The target is Cyclase.

Target sequence: MHSTLIVARMDPEASLDVARQFAAFDATEMPDRMGTRRRQLFAYRGLYFHLQDFDADNGGELIEEAKSDPRFVRISEDLKPFIQAYDPATWRSPADAMATRFYSWESST

Starting minibinder sequence: SREESERILRNIAEVSRRVLEAGAEGMSLEEIRRALAEEWPEVSKGGPFSFIAMFFWQRVESIETAEDLVRFLRRVVASQ

Modelled complex:
Amino acid sequence: MHSTLIVARMDPEASLDVARQFAAFDATEMPDRMGTRRRQLFAYRGLYFHLQDFDADNGGELIEEAKSDPRFVRISEDLKPFIQAYDPATWRSPADAMATRFYSWESST
Amino acid sequence: SREESERILRNIAEVSRRVLEAGAEGMSLEEIRRALAEEWPEVSKGGPFSFIAMFFWQRVESIETAEDLVRFLRRVVASQ
Repeated sequence: MHSTLIVARMDPEASLDVARQFAAFDATEMPDRMGTRRRQLFAYRGLYFHLQDFDADNGGELIEEAKSDPRFVRISEDLKPFIQAYDPATWRSPADAMATRFYSWESST
Repeated sequence: SREESERILRNIAEVSRRVLEAGAEGMSLEEIRRALAEEWPEVSKGGPFSFIAMFFWQRVESIETAEDLVRFLRRVVASQ
């Protein structure tokens, strides 16, 4: 089980529309195919936080499925008007949107 | 657009291929990740935020061994 945190910008007024896009996507078999186990979206003062828990075992299939599944391509296109790079002037790669995890603790129960 | 999404998918395969050709089998996990970020296409660096590209990167970040990351990159290239 892995977790990632994406940080970007989103107009606070867009949060409901973004949530609807993910709710529709997450109601399909796509999360199971992608290995996504949990998704949480947070908004704070114009920032967008996307916390995702997933199984790494399914990663290779996902890129191939993106080519063949219009739902995967469509959600990516539909989110573009709402989600922007944190700092477009300094954005160089997807790595620039990933938060660094510097501490982790998990209960055994 | 679909055209933009297809370009992003091609760029992902191209950066993966370049890093494999640069000798990723001999690199550490962090070296491979850095190489992928450095090889990211210039044409895409100032582009719109892409969910497809971020999803690829989530997998790069989640893979825990260099061997598995190389295997993943090989699958990405082979899917072209």

All structures here are computed rather than measured, so every effect on binding is a prediction.

What does the binder change I8->E do?

Result: It is predicted to boost binding and is kept. In the binder's first helix, I8 has no steady target contact, whereas glutamate forms a salt bridge with target K80. That charge pairing probably helps, as may new packing of binder F51 against target F25 and M34.

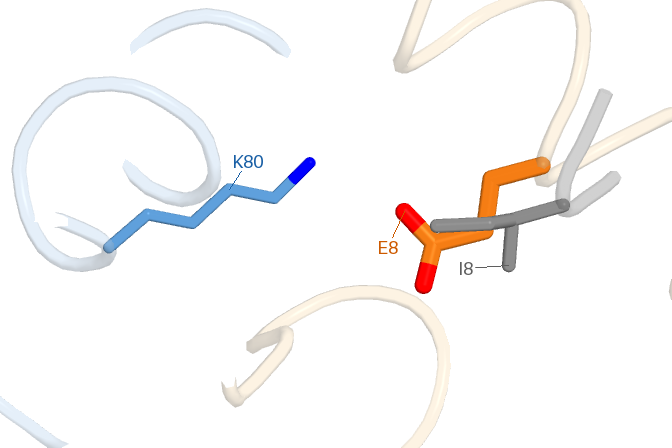
I8->E beside target K80, with the old side chain gray, the new one orange and target residues blue. Throughout, dashed lines are the polar contacts of just the one model drawn; only those that persist from model to model count as bonds in the text.

How does F49->R + I52->A + R59->N compare with the best design so far?

Result: A predicted loss, so it is dropped. Binder loop residue 49 leaves target I6, A8, I83, Q84 and A97 for K80. In the third helix, A52 retains target F72 but loses V73 and S76, while N59 loses the hydrogen bond to target M34's backbone. Reduced nonpolar burial is a plausible cause, though no single change can be blamed.

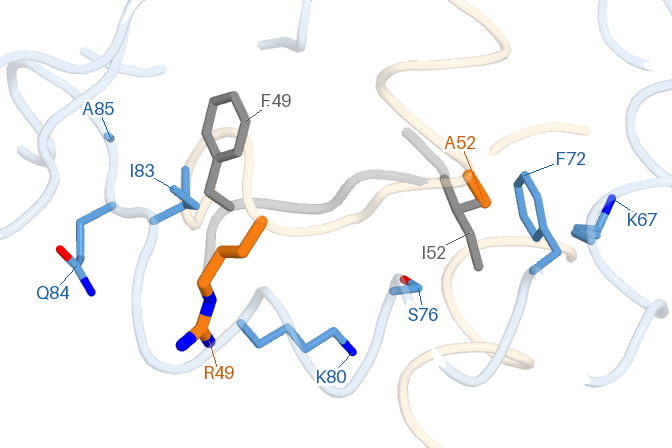
F49->R + I52->A, with target F72, S76, K80, I83 and Q84.

What about E61->N + Q80->T?

Result: The pair is computed to be unfavorable. Binder position 61, in the third helix, goes from packing against target M98 to grazing it, and the binder's last residue stays only marginally in contact. Binder F51 and I52 also lose target L79 and V73, respectively, so the cost may be partly indirect.

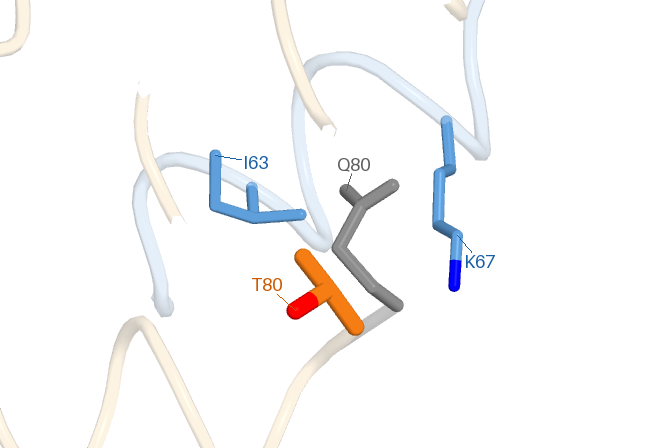
Q80->T near target I63 and K67.

How does the first helix respond to S5->D + L9->N?

Result: This candidate is predicted to diminish binding. Binder S5 hydrogen-bonds to target E77; aspartate loses that bond and brings a negative charge that E77 may repel. Although binder N9 picks up target K67, the salt bridge from binder E8 to target K80 disappears.

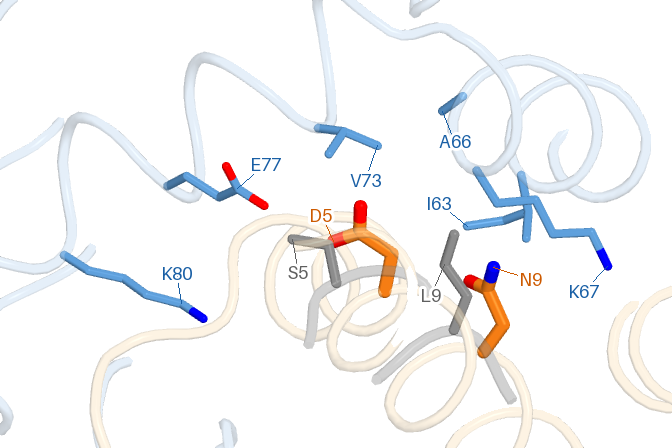
S5->D + L9->N, with target K67, V73, E77 and K80.

What happens with F51->W + F55->M + F72->V?

Result: A large predicted loss. Binder F51, in the third helix, nestles among target F22, F25, M34, F72, I75, S76 and L79. Tryptophan reaches I6 and H50 but gives up F25, M34, F72 and I75. Binder M55 loses target L62, and binder V72, in the fourth helix, loses target G59 and G60. The original rings probably fit these surfaces better, though their contributions are not separated.

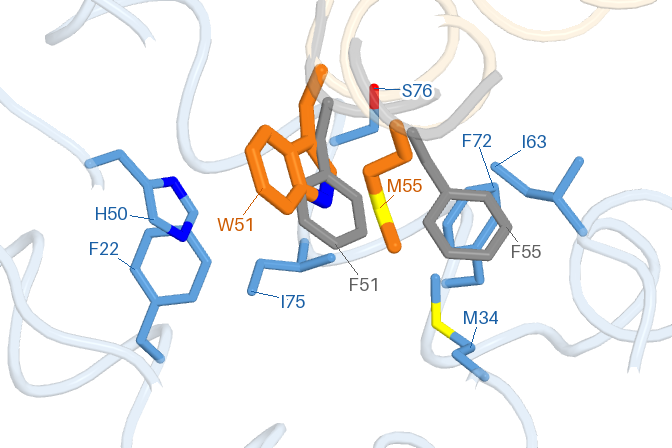
F51->W + F55->M, with target F22, M34, H50, F72 and I75.

Where does E61->R + E64->S lead?

Result: It is computed to be unfavorable. Binder R61 still packs against target M98, but the shorter serine in the following loop loses target H2. As with the earlier candidate altering position 61, binder F51 and I52 lose target L79 and V73, suggesting a shift in the core's fit.

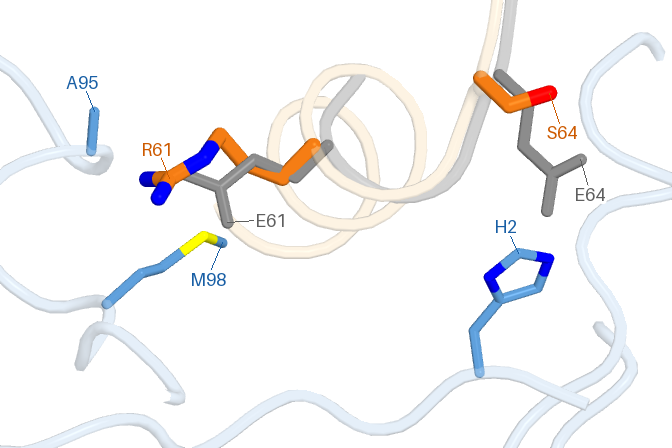
E61->R + E64->S, with target H2, A95 and M98.

And P41->E + W57->F + F72->Y?

Result: A predicted gain, and all three changes are carried forward. In the binder's second helix, glutamate reaches target R92, an oppositely charged partner, where proline had no steady contact. Binder F57 keeps target P94 and A95 while releasing M98. Binder Y72 keeps target G60 and trades G59 for I63. The credit belongs to the set.

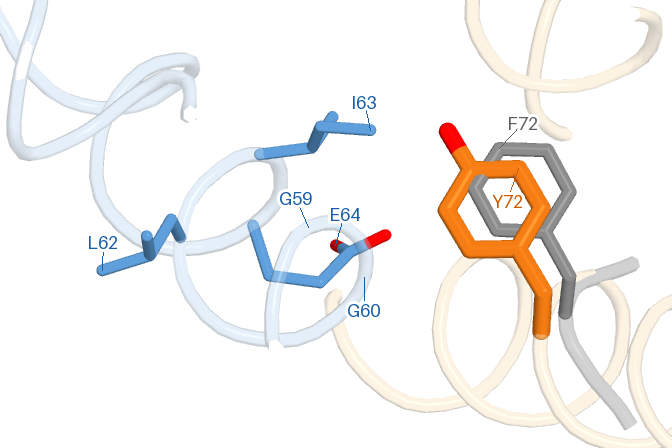
F72->Y, with target G59, G60 and I63.

What is the effect of A37->L?

Result: It is predicted to diminish binding sharply. Binder A37, in the second helix, only brushes target S93 and A95. Leucine packs against A95, but binder F57 loses that same partner. The bulkier side chain may crowd out a more useful contact.

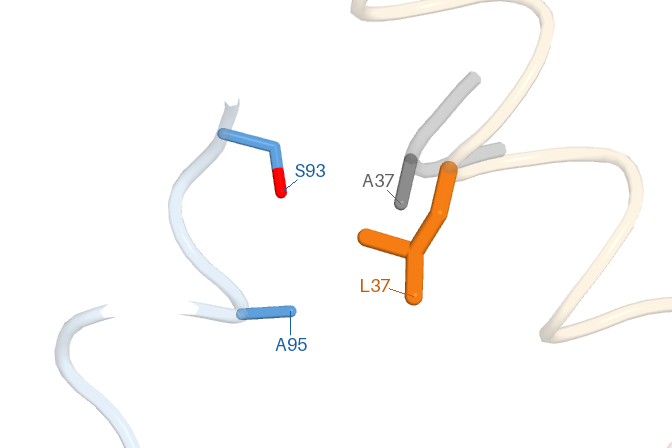
A37->L near target S93 and A95.

How does I52->T fare?

Result: The predicted loss is large. Binder I52 packs against target F72, V73 and S76, with a backbone hydrogen bond to S76; threonine retains only F72. Binder S5 also loses its bonds to target E77. Like alanine earlier, threonine seems to offer too little nonpolar surface for this patch.

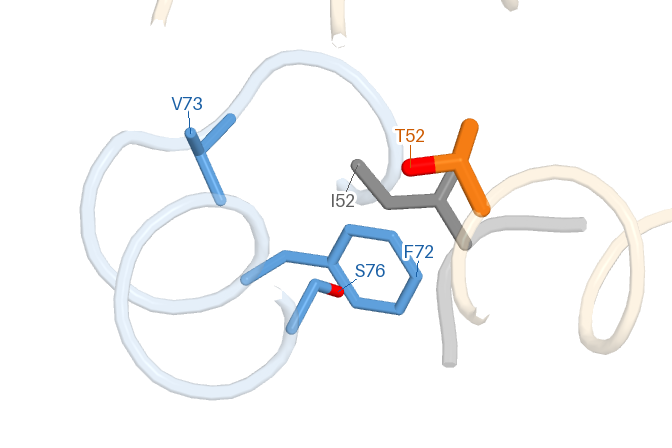
I52->T, with target F72, V73 and S76.

What comes of K45->D + V70->L?

Result: The pair is computed to be favorable and joins the best design so far. Neither the binder's loop position 45 nor its fourth-helix position 70 touches the target steadily, before or after, and binder F49 loses target A85 and A97. The contacts do not explain this gain.

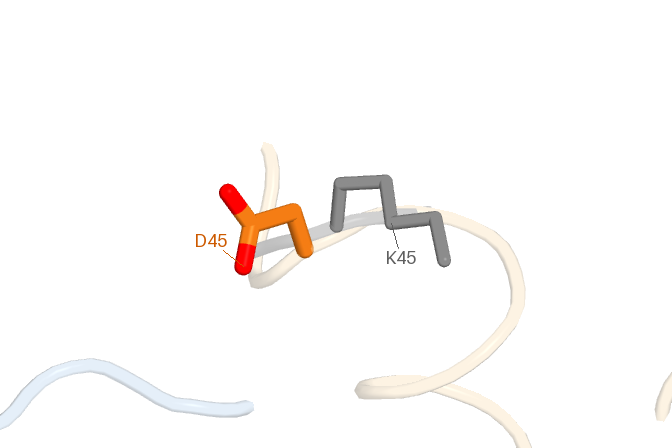
K45->D, with no target residue close enough to draw.

What does T65->S do?

Result: Predicted binding is about the same, so the change is not kept. This binder loop position has no steady target contact with either residue. Binder S79 loses a backbone hydrogen bond to target K67, at no evident cost.

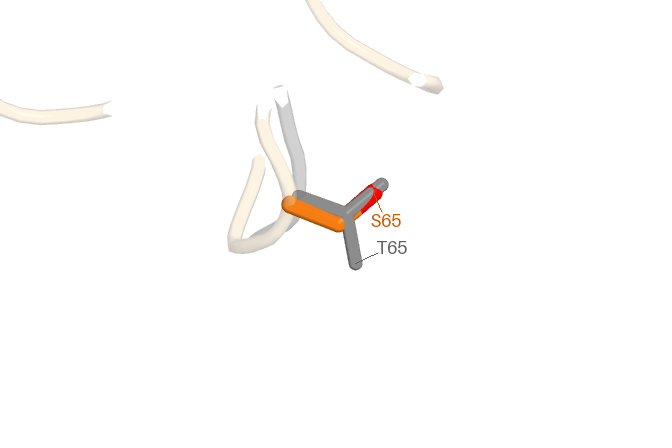
T65->S, with no target residue near enough to show.

What if the change is F57->L?

Result: It is computed to be strongly unfavorable. Leucine, in the binder's third helix, touches target P94 and A95 just as phenylalanine does, but binder G46 loses its backbone hydrogen bond to target W91. A flat aromatic ring, whether tryptophan or phenylalanine, may seat better against the proline and steady the nearby loop.

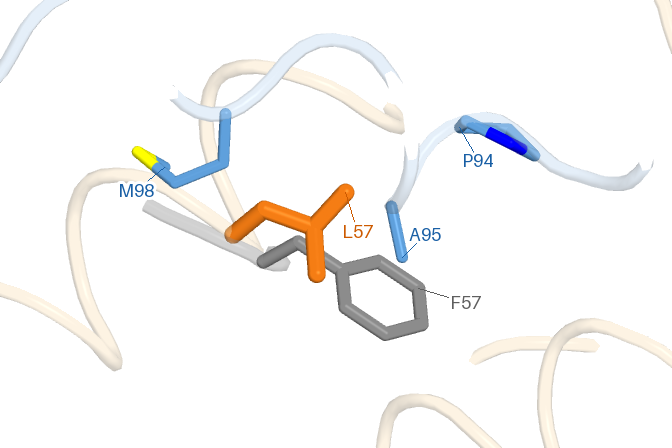
F57->L, with target P94, A95 and M98.

How about R2->S?

Result: The prediction is essentially unchanged, and R2 stays. Near the start of the binder's first helix, either residue only skims target E77. A new hydrogen bond from binder S50 to target S76 brings no clear benefit.

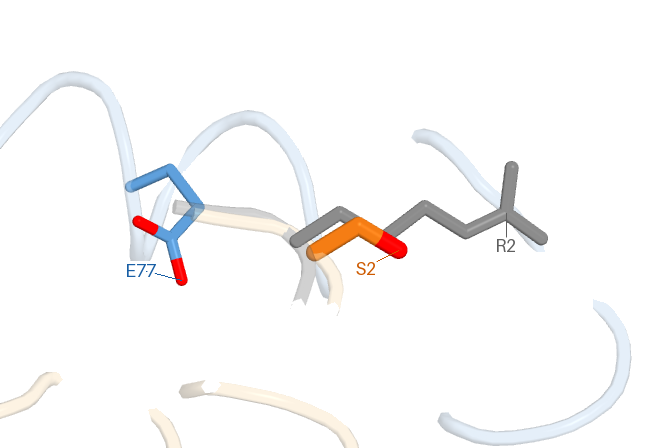
R2->S near target E77.

And R2->S + R33->K together?

Result: This is neutral in the prediction and is set aside. Binder position 2 remains marginal, and position 33, in the second helix, has no steady target contact either way. Binder R75 loses its salt bridge with target E61, suggesting that this pairing is dispensable.

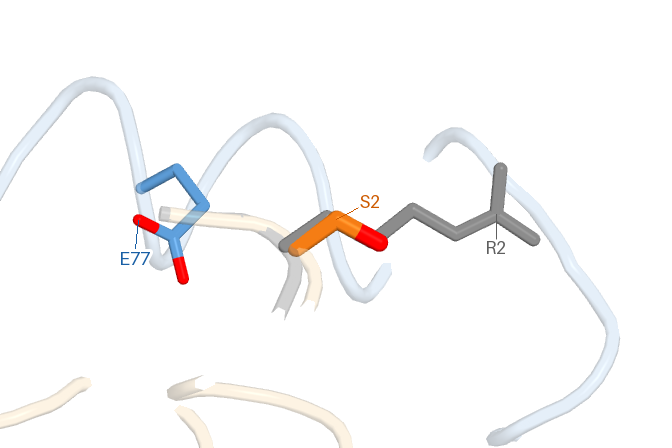
R2->S, from the paired candidate, near target E77.

What follows from S44->V?

Result: Computed binding holds level, so S44 remains. Neither residue at this second-helix position contacts the target steadily. Binder D45 gains a salt bridge and G46 a backbone hydrogen bond with target R92, yet extra contacts need not improve the prediction.

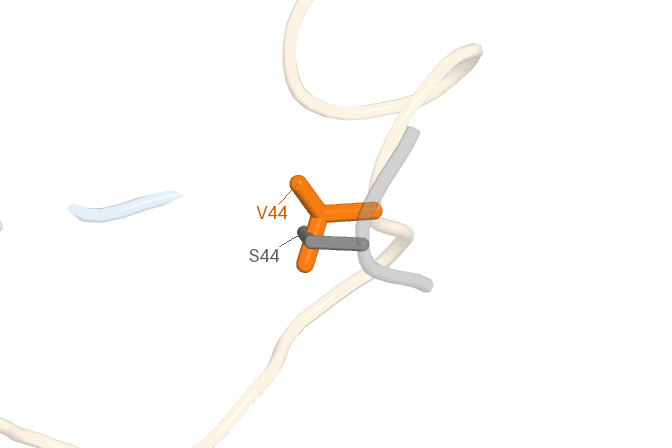
S44->V, with no target residue within drawing range.

What happens with F49->V?

Result: A large predicted loss. Binder F49 reaches from its loop to target I6, A8, I83, Q84 and W91; valine touches only W91 and P94. Binder G46 and G47 lose their backbone bonds to target W91, and binder E8 its bridge to target K80. Since arginine also left this pocket, a large nonpolar ring appears to anchor the loop.

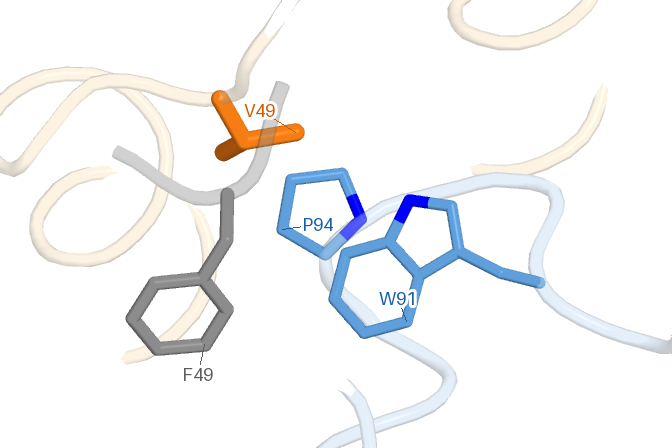
F49->V, with target W91 and P94 and the old binder laid onto the new pose.

How does Q58->M compare?

Result: There is no clear predicted difference, and Q58 is retained. In the binder's third helix, glutamine hydrogen-bonds to target T4 and packs against T4, I6 and F54. Methionine gives up the bond but adds target Q52 and M98, so extra packing may offset the lost polar contact.

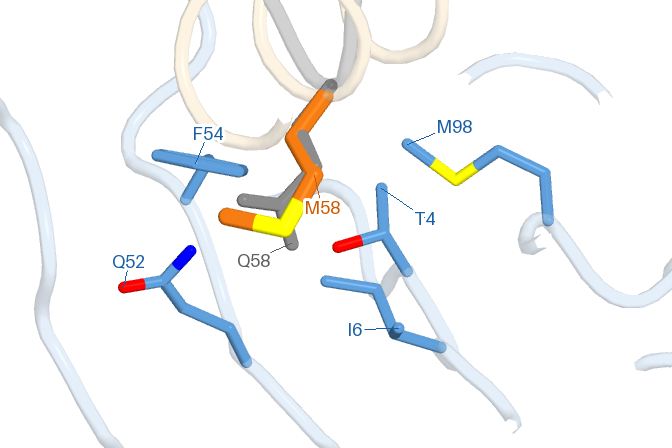
Q58->M, with target T4, I6, Q52, F54 and M98.

What about I12->V + A37->K + G46->A?

Result: Together they are predicted to diminish binding greatly. In the first helix, binder V12 loses a faint contact with target I63. Binder K37 presses on target A95, as leucine did, while binder A46 keeps the backbone bond to target W91 and adds packing there. Crowding at 37 would fit both candidates, but losing the loop's flexible glycine could also matter.

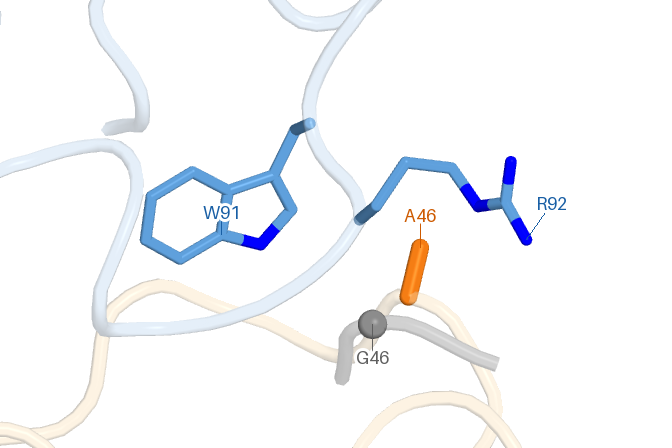
G46->A beside target W91 and R92.

The best design overall carries I8->E + P41->E + K45->D + W57->F + V70->L + F72->Y, a large predicted gain over the start, with a confidently modeled interface.

Final sequence: SREESERELRNIAEVSRRVLEAGAEGMSLEEIRRALAEEWEEVSDGGPFSFIAMFFFQRVESIETAEDLLRYLRRVVASQ

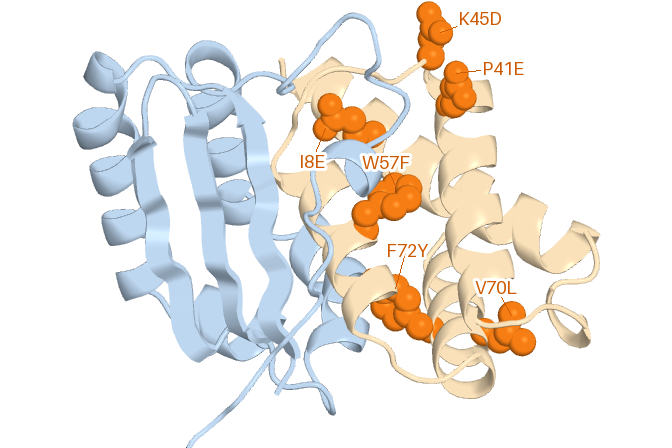
The final complex, with the target pale blue, the binder pale orange and side chains that differ from the start as orange spheres.

What, then, does this target want? The predictions favor a nonpolar core: binder F49 in the pocket by target I6, A8 and I83, binder I52 against target F72 and V73, and an aromatic ring at binder 57 over target P94 and A95. Binder F51 and F55, packed around target M34 and F72, also look worth keeping, though they were only changed in a group.

Around that core, the predictions favor binder E8 opposite target K80 and, less certainly, binder E41 near target R92, binder S5 bonding to target E77, and binder Y72 over target G60 and I63. Binder 58 accepts glutamine or methionine, and positions 2, 33, 44 and 65 tolerate the changes tried. The models argue against smaller side chains at binder 49, 52 and 57, against added bulk at 37, and, more tentatively, against an acidic residue at 5.